Side-chain changes in a nanobody designed against a bacterial histidine kinase

Target, a bacterial histidine kinase (possibly a single domain): MLATLQHHASAINWQQLLSEIISSFDCTTGTIHFLDKDSGMLKLKAQQGIPEFLVPKLSEIPIGKGMAGIAAERKEPVEMCNLQTDNSGVARPAAKETKVEGSIAVPMLLKGNLYGTLGIAKPVPYDFTKEEQNSLMQIGEEMSRYIQEHATAGSSSV

Starting nanobody, numbered sequentially along the chain: QVQLVESGGGLVQAGGSLRLSCAASRRNKIILTTAWFRQAPGKEREFVAKIQWIGGSTTYGDSVKGRFTISRDNAEYLVYLQMDSLKPEDTAVYYCAAAEYLLRGTSPGDFDYWGQGTQVTVSS

Co-folded model of the target and the binder:
Amino acid sequence: MLATLQHHASAINWQQLLSEIISSFDCTTGTIHFLDKDSGMLKLKAQQGIPEFLVPKLSEIPIGKGMAGIAAERKEPVEMCNLQTDNSGVARPAAKETKVEGSIAVPMLLKGNLYGTLGIAKPVPYDFTKEEQNSLMQIGEEMSRYIQEHATAGSSSV
Amino acid sequence: QVQLVESGGGLVQAGGSLRLSCAASRRNKIILTTAWFRQAPGKEREFVAKIQWIGGSTTYGDSVKGRFTISRDNAEYLVYLQMDSLKPEDTAVYYCAAAEYLLRGTSPGDFDYWGQGTQVTVSS
């Protein structure tokens, strides 16, 4: 296997993509988590607007826990109009410390297969419209397509 | 809520260079593929180049490969087409086009958003 080919496959700037998504949806805060198939955990890949002391608490999220974990488990968007007033237990305590209110997490899916989650939030109560949720789902699908295509990069060296 | 505005067109002598720019404005949308097409009088729109936001992958039409370069300035939401070694047959209206997904194809029908076009004229 040629080392130079492996280096080429890592050109994506996930942090910059996240920043552009946040800005486009008039949000201030966001995360990208990738599904780690070996552990079954969602692992933090990029974030914006999370206080540094909270980042370790959001770095690995079990499927089924928190907004991201529940979005991954259900394979559908999970929305909270006001995360600060939530009584459902869906938002983890660390998420409430971010001081965001309107929040959504979407699964990153391609043909029903989970690749991760995309979350965004803002510091005011907000109900994301169906159109906005569909746009986020579409963005997640394209991110998943990129991940899938580059998961086969090792075979390109033969 | 995507608007695309091209600029940088004009008149240039054969062998010369031009740089076209495509400025995008958008709300609640993410552009993941940007392309340039061109249309000469009496002809169909022809694919020129595309760039994908994720990964920066580029694709070129056969007639322009090696002479044209597409690039993106992420900080300014700008996509450029650097056109070098221009020929009279490059004379056309150049259109910026965009899609909200990673496109594998190069068909005009695959793109949802279009600019108004900018004229490039290459004189012999």
């Amino acid at each position: 296997m040629l080392a130079t080919l492996q280096h080429h496959a890592s050109a994506i700037n996930w942090q910059q993509l996240l920043s552009e998504i946040i800005s486009s949806f008039d949000c201030t805060t966001g995360t990208i988590h990738f599904l780690d198939k070996d552990s079954g955990m969602l692992k933090l890949k990029a974030q914006q607007g999370i206080p540094e002391f909270l980042v370790p608490k959001l770095s690995e999220i079990p499927i089924g826990k928190g907004m991201a974990g529940i979005a991954a488990e259900r394979k559908e968007p999970v929305e909270m109009c006001n995360l600060q007033t939530d009584n459902s237990g869906v938002a983890r305590p660390a998420a409430k410390e971010t001081k965001v209110e309107g929040s959504i997490a979407v699964p990153m899916l391609l043909k029903g297969n989970l690749y991760g989650t995309l979350g965004i939030a803002k510091p005011v109560p907000y109900d994301f419209t169906k159109e906005e949720q569909n746009s986020l789902m579409q963005i997640g699908e394209e991110m998943s397509r990129y991940i899938q295509e580059h998961a086969t990069a090792g075979s390109s060296s033969v | 809520q995507v608007q695309l505005v091209e600029s940088g067109g004009g008149l240039v002598q054969a062998g010369g260079s031009l740089r076209l720019s495509c400025a995008a404005s958008r709300r609640n949308k993410i552009i993941l593929t940007t392309a340039w097409f061109r249309q000469a009088p009496g002809k169909e729109r022809e694919f020129v180049a595309k760039i994908q936001w994720i990964g920066g992958s580029t694709t070129y039409g056969d007639s322009v490969k090696g002479r044209f370069t597409i690039s993106r300035d992420n900080a300014e939401y700008l996509v450029y087409l650097q056109m070098d070694s221009l020929k009279p047959e490059d004379t056309a209206v150049y259109y910026c086009a965009a899609a909200e997904y990673l496109l594998r194809g190069t068909s005009p029908g695959d793109f949802d958003y279009w600019g108004q076009g900018t004229q490039v004229t290459v004189s012999s």

All structures and outcomes here come from computation, not from an assay.

1. Trial N28H/Y101A changed CDR1 Asn28, which hydrogen-bonded to target Ser24 and Glu132 and lay against Phe25, and CDR3 Tyr101, which rested on target Glu142. Predicted affinity held steady, so the starting design remained the running best. His28 kept these contacts and added a backbone hydrogen bond to target Ser135, while Ala101 only grazed Glu142 and binder Asn74 lost its bond to target Gln16. The tyrosine ring may be dispensable, although the changes could have offset each other.

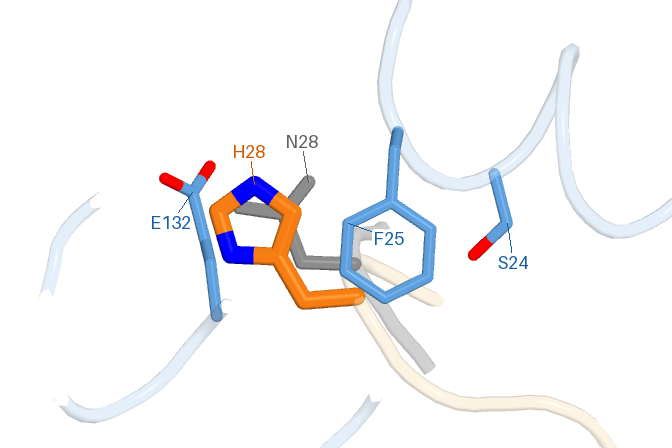
N28H beside target Ser24, Phe25 and Glu132, with the old side chain gray, the new one orange and target residues blue. In every panel, a dashed line is a polar contact in that particular model; the text counts only contacts that most of the models share.

2. K29F/R104F replaced two basic residues. CDR1 Lys29 had a salt bridge to target Glu131 and a backbone hydrogen bond to Ser24, and CDR3 Arg104 paired with target Glu149. The variant was expected to be a weaker binder and was dropped. It could not be placed reliably on the target. Phenylalanine cannot pair with a carboxylate, which may explain the loss, but neither change was tested alone.

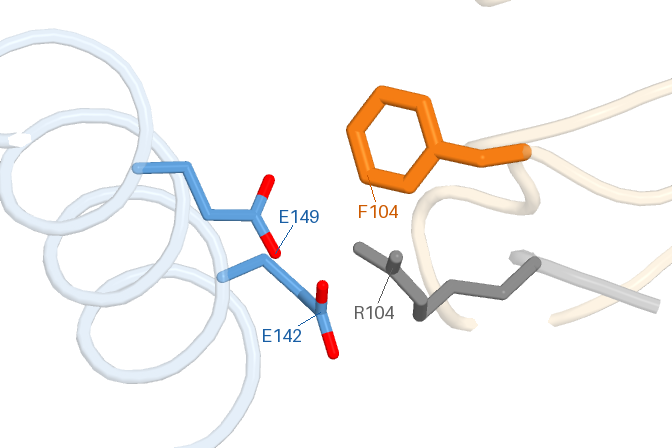
R104F with target Glu142 and Glu149.

3. In L32H/W53F, the old residues were CDR1 Leu32, against target Glu142, and CDR2 Trp53, against target Glu20. Predicted affinity fell, and neither change was kept. With no dependable model of the complex, the cause was uncertain; a polar ring may be a poor substitute for leucine's aliphatic surface.

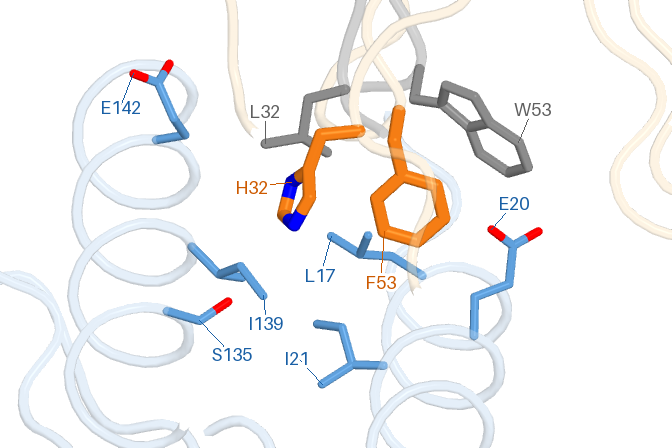
W53F and L32H among target Leu17, Glu20, Ile21, Ile139 and Glu142.

4. R104K exchanged the CDR3 arginine that bridged to target Glu149 for lysine. There was no appreciable predicted change, and the running best stood. Lys104 formed the same salt bridge, suggesting that either positive side chain can serve, although binder Asn74 again lost its hydrogen bond to target Gln16.

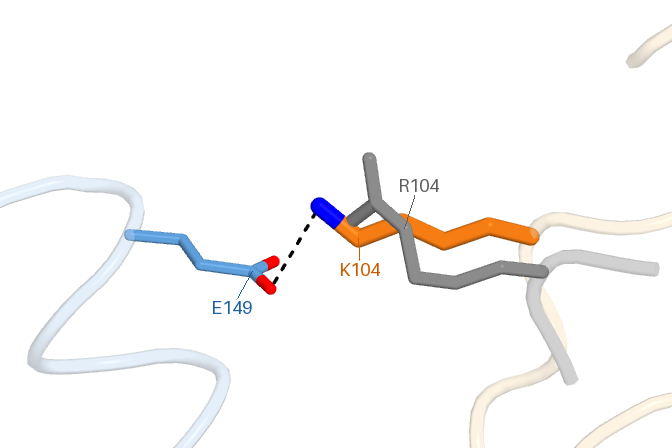
R104K with target Glu149.

5. I54M/G55E altered neighbors in CDR2. Ile54 lay against target Ile12, Leu17 and Tyr146, while Gly55 skimmed Ala11, Ile12 and Tyr146. The pair was expected to help and entered the running best. Met54 retained only the Ile12 contact, and Glu55 brushed target Ser10 and Ala11. Binder Arg26 gained a salt bridge to target Glu20 and binder Leu102 reached target Tyr146, whereas binder Lys29 and Arg72 lost their bridges and Ile30 left target Ser24. These mixed shifts did not clearly explain the gain.

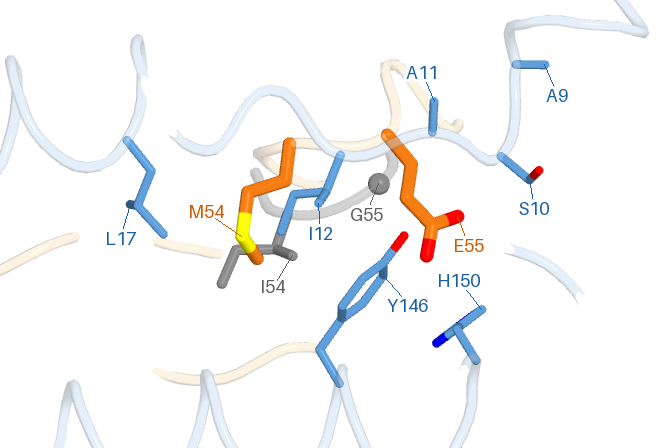
I54M and G55E near target Ser10, Ala11, Ile12, Leu17 and Tyr146.

6. N28H/L32H put histidines in place of CDR1 Asn28, then hydrogen-bonded to target Ser24, Glu132 and Ser135, and Leu32, which touched target Glu142. A large predicted loss ruled the pair out, and no credible binding arrangement emerged. Because His28 had been tolerated in trial 1 and His32 also featured in trial 3, position 32 was the likelier cause, though it was never isolated.

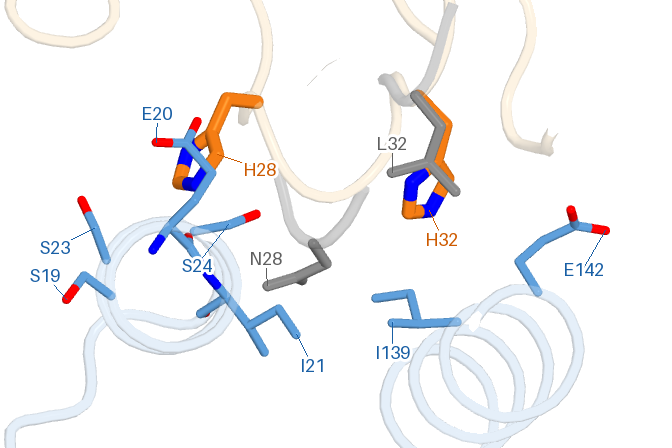
N28H and L32H, overlaid on the earlier design's pose, with target Glu20, Ser24, Ile139 and Glu142.

7. R27N/I30R changed CDR1 Arg27, which by then only grazed target Ser24, and Ile30, which nestled against target Glu20, Ile21 and Ile139. Predicted affinity dropped sharply, leaving the running best unchanged. The variant's position on the target was unresolved. A long, charged arginine probably suits the two target isoleucines poorly, but R27N may have contributed.

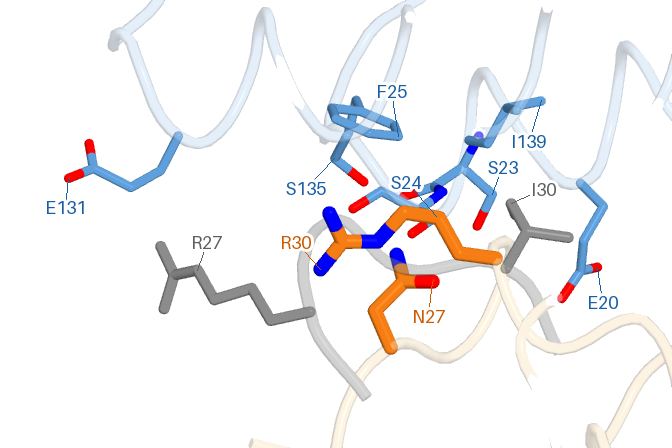
I30R and R27N, overlaid on the earlier design's pose, with target Glu20, Ser24, Phe25 and Ile139.

8. E55F placed an aromatic ring where CDR2 Glu55 lightly touched target Ser10 and Ala11. This was expected to hurt badly and was discarded. No trustworthy complex was obtained. The glutamate's sparse contacts did not account for so large an effect; a bulky nonpolar group may fit poorly beside this target loop.

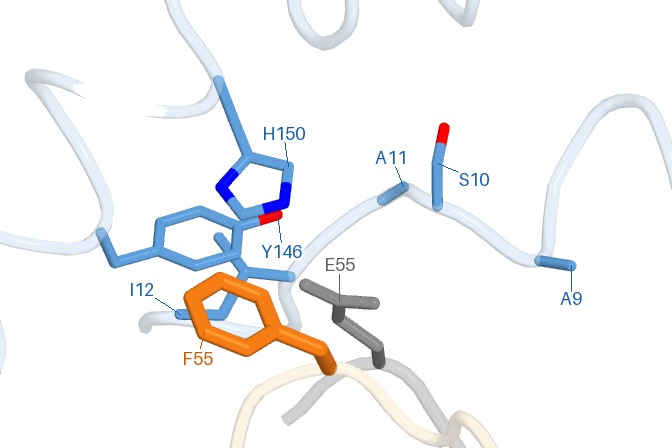
E55F, overlaid on the earlier design's pose, near target Ser10, Ala11, Ile12 and Tyr146.

9. I30T/E55G shortened CDR1 Ile30, which contacted target Glu20, Ile21 and Ile139, and returned CDR2 Glu55, at the edge of target Ser10 and Ala11, to glycine. The variant was expected to be a much weaker binder and was not retained. It had no well-defined placement. Reduced hydrophobic contact and a more flexible CDR2 were both plausible causes.

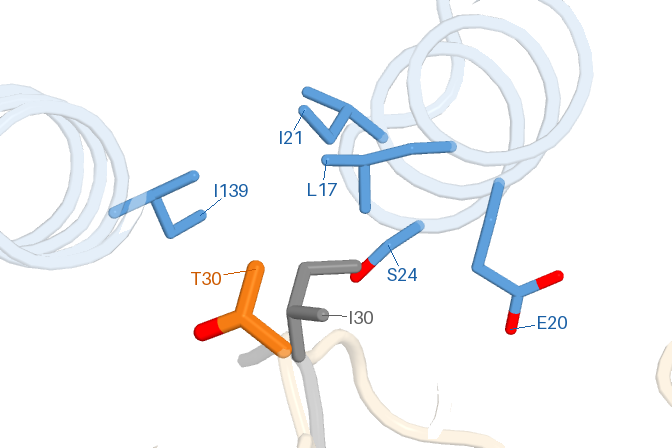
I30T, overlaid on the earlier design's pose, with target Glu20, Ile21, Ser24 and Ile139.

10. E100L replaced a CDR3 glutamate that made only glancing contact with target Gln138 and Glu142. Predicted affinity rose, and the change was carried forward. Leu100 made a backbone hydrogen bond to Gln138. Binder Trp53 gained a hydrogen bond to target Glu20 while binder Arg26 lost its bridge there, and binder Glu55 approached target His150 and the like-charged Glu149. Removing a negative charge near Glu142 may have relieved repulsion.

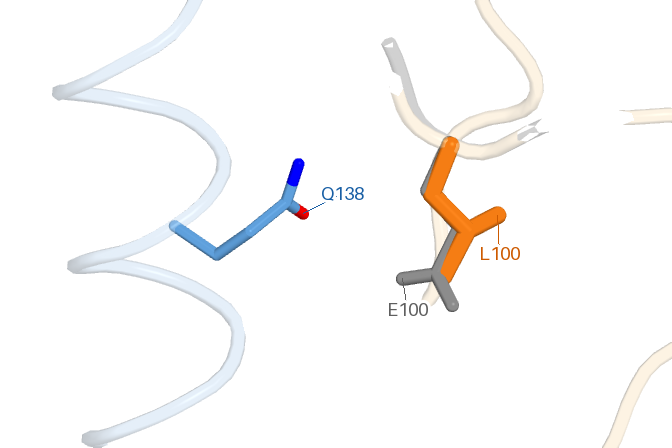
E100L with target Gln138.

11. W53N removed the CDR2 tryptophan that covered target Gln16, Leu17 and Glu20 and hydrogen-bonded to Glu20. The result was a large predicted gain and a new running best. Asn53 made no persistent target contact. Instead, binder Met54 took up Gln16 and Glu20 and formed a backbone-to-backbone hydrogen bond with target Asn13, leaving Tyr146, which it had come to touch. Binder Glu55 moved away from target Glu149 and His150. The indole had probably kept its neighbor from settling against the target, so even a residue rich in contacts can be an obstacle.

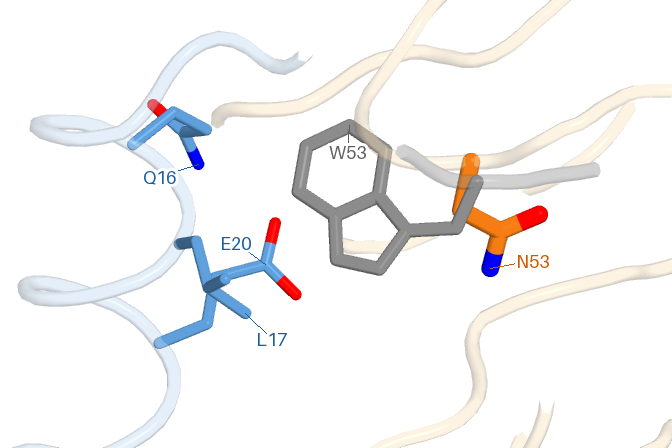
W53N with target Gln16, Leu17 and Glu20.

12. E55L substituted leucine for CDR2 Glu55, which now lay against target Ser10 and Ala11. The change was expected to hurt, so glutamate stayed. Leu55 contacted target Ala11, Ile12 and Tyr146 but not Ser10. Together with E55F, this suggested that the site prefers a polar side chain to added hydrophobic contact.

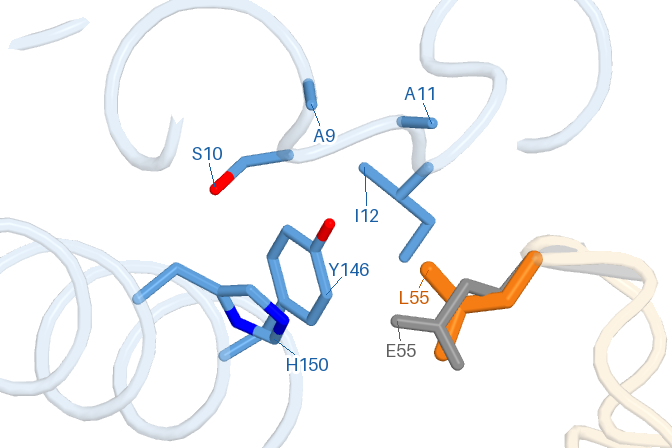
E55L near target Ser10, Ala11, Ile12 and Tyr146.

13. G109E added a side chain at CDR3 Gly109, which had no lasting contact with the target. Predicted affinity was essentially unchanged, and the change was not adopted. Glu109 also stayed clear of the target, which probably explains its lack of effect.

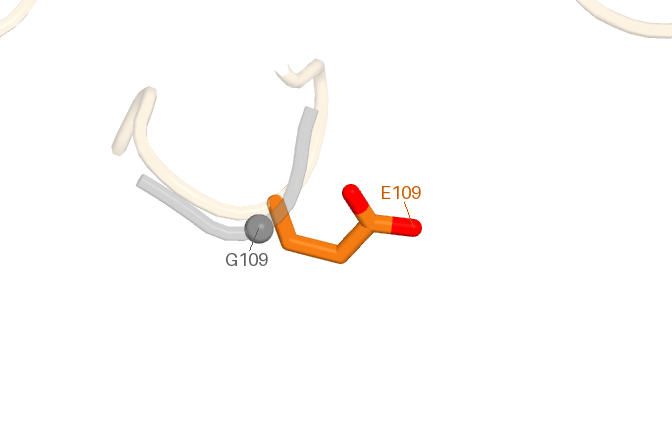
G109E, with no target residue close enough to be drawn.

14. Y101K/L102I changed CDR3 Tyr101, which rested on target Glu142, and Leu102, which made a backbone hydrogen bond to Glu142 and lay against target Tyr146. The variant was expected to be a stronger binder and became the running best. Both new residues kept these contacts, while binder Leu100 lost its bond to target Gln138. Lysine may complement the acidic surface, although no salt bridge appeared, and isoleucine may fit better; their contributions were not separated.

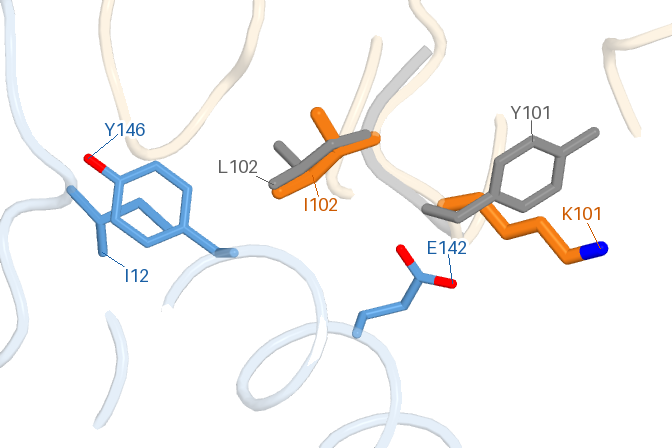
L102I and Y101K with target Ile12, Glu142 and Tyr146.

15. I30T alone replaced the CDR1 isoleucine seated against target Glu20, Ile21 and Ile139. Predicted affinity fell, and isoleucine was retained. Thr30 touched only Ile139, and binder Asn28 lost a backbone hydrogen bond to target Ser24. Consistent with trials 7 and 9, this patch appeared to need a nonpolar side chain large enough to span it.

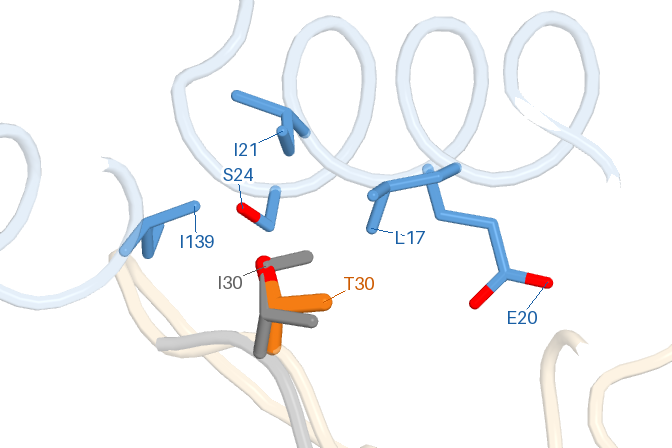
I30T with target Glu20, Ile21, Ser24 and Ile139.

The best design overall came from trial 14 and carried W53N/I54M/G55E/E100L/Y101K/L102I. It had a confidently modelled interface and was expected to be a much stronger binder than the start.

Final nanobody: QVQLVESGGGLVQAGGSLRLSCAASRRNKIILTTAWFRQAPGKEREFVAKIQNMEGSTTYGDSVKGRFTISRDNAEYLVYLQMDSLKPEDTAVYYCAAALKILRGTSPGDFDYWGQGTQVTVSS

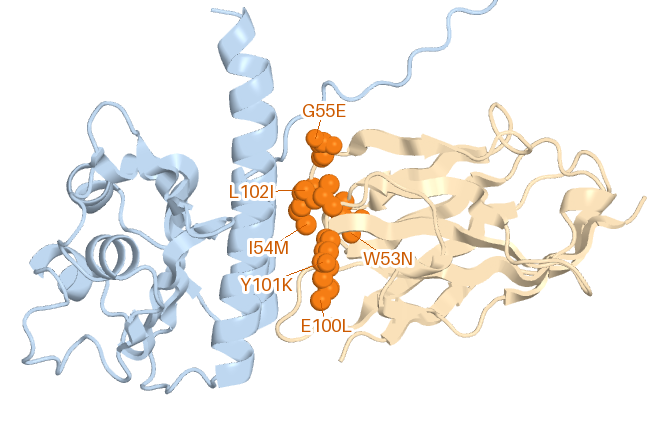
The final complex, with the target pale blue, the binder pale orange and side chains that differ from the start as orange spheres.

Against this largely helical, acidic surface, the predictions favored a hydrophobic CDR1 core: Ile30 on target Ile21 and Ile139 and, less certainly, Leu32 on target Glu142 and Met143. Beside them, binder Asn28 hydrogen-bonded to target Ser24, Glu132 and Ser135, and histidine seemed tolerable there. In CDR2, they favored a small residue at 53, leaving room for Met54 along target Ile12, Asn13, Gln16, Leu17 and Glu20, with Glu55 beside target Ser10. In CDR3, they favored uncharged Leu100 and the Lys101/Ile102 pair at target Glu142 and Tyr146. Binder Arg26 and Arg72 supplied positive partners for target Glu20. The predictions argued against polar or charged residues at 30, tryptophan at 53, leucine or phenylalanine at 55 and glutamate at 100. On evidence from paired changes only, they also disfavored histidine at 32 and replacing both Lys29 and Arg104 with phenylalanine.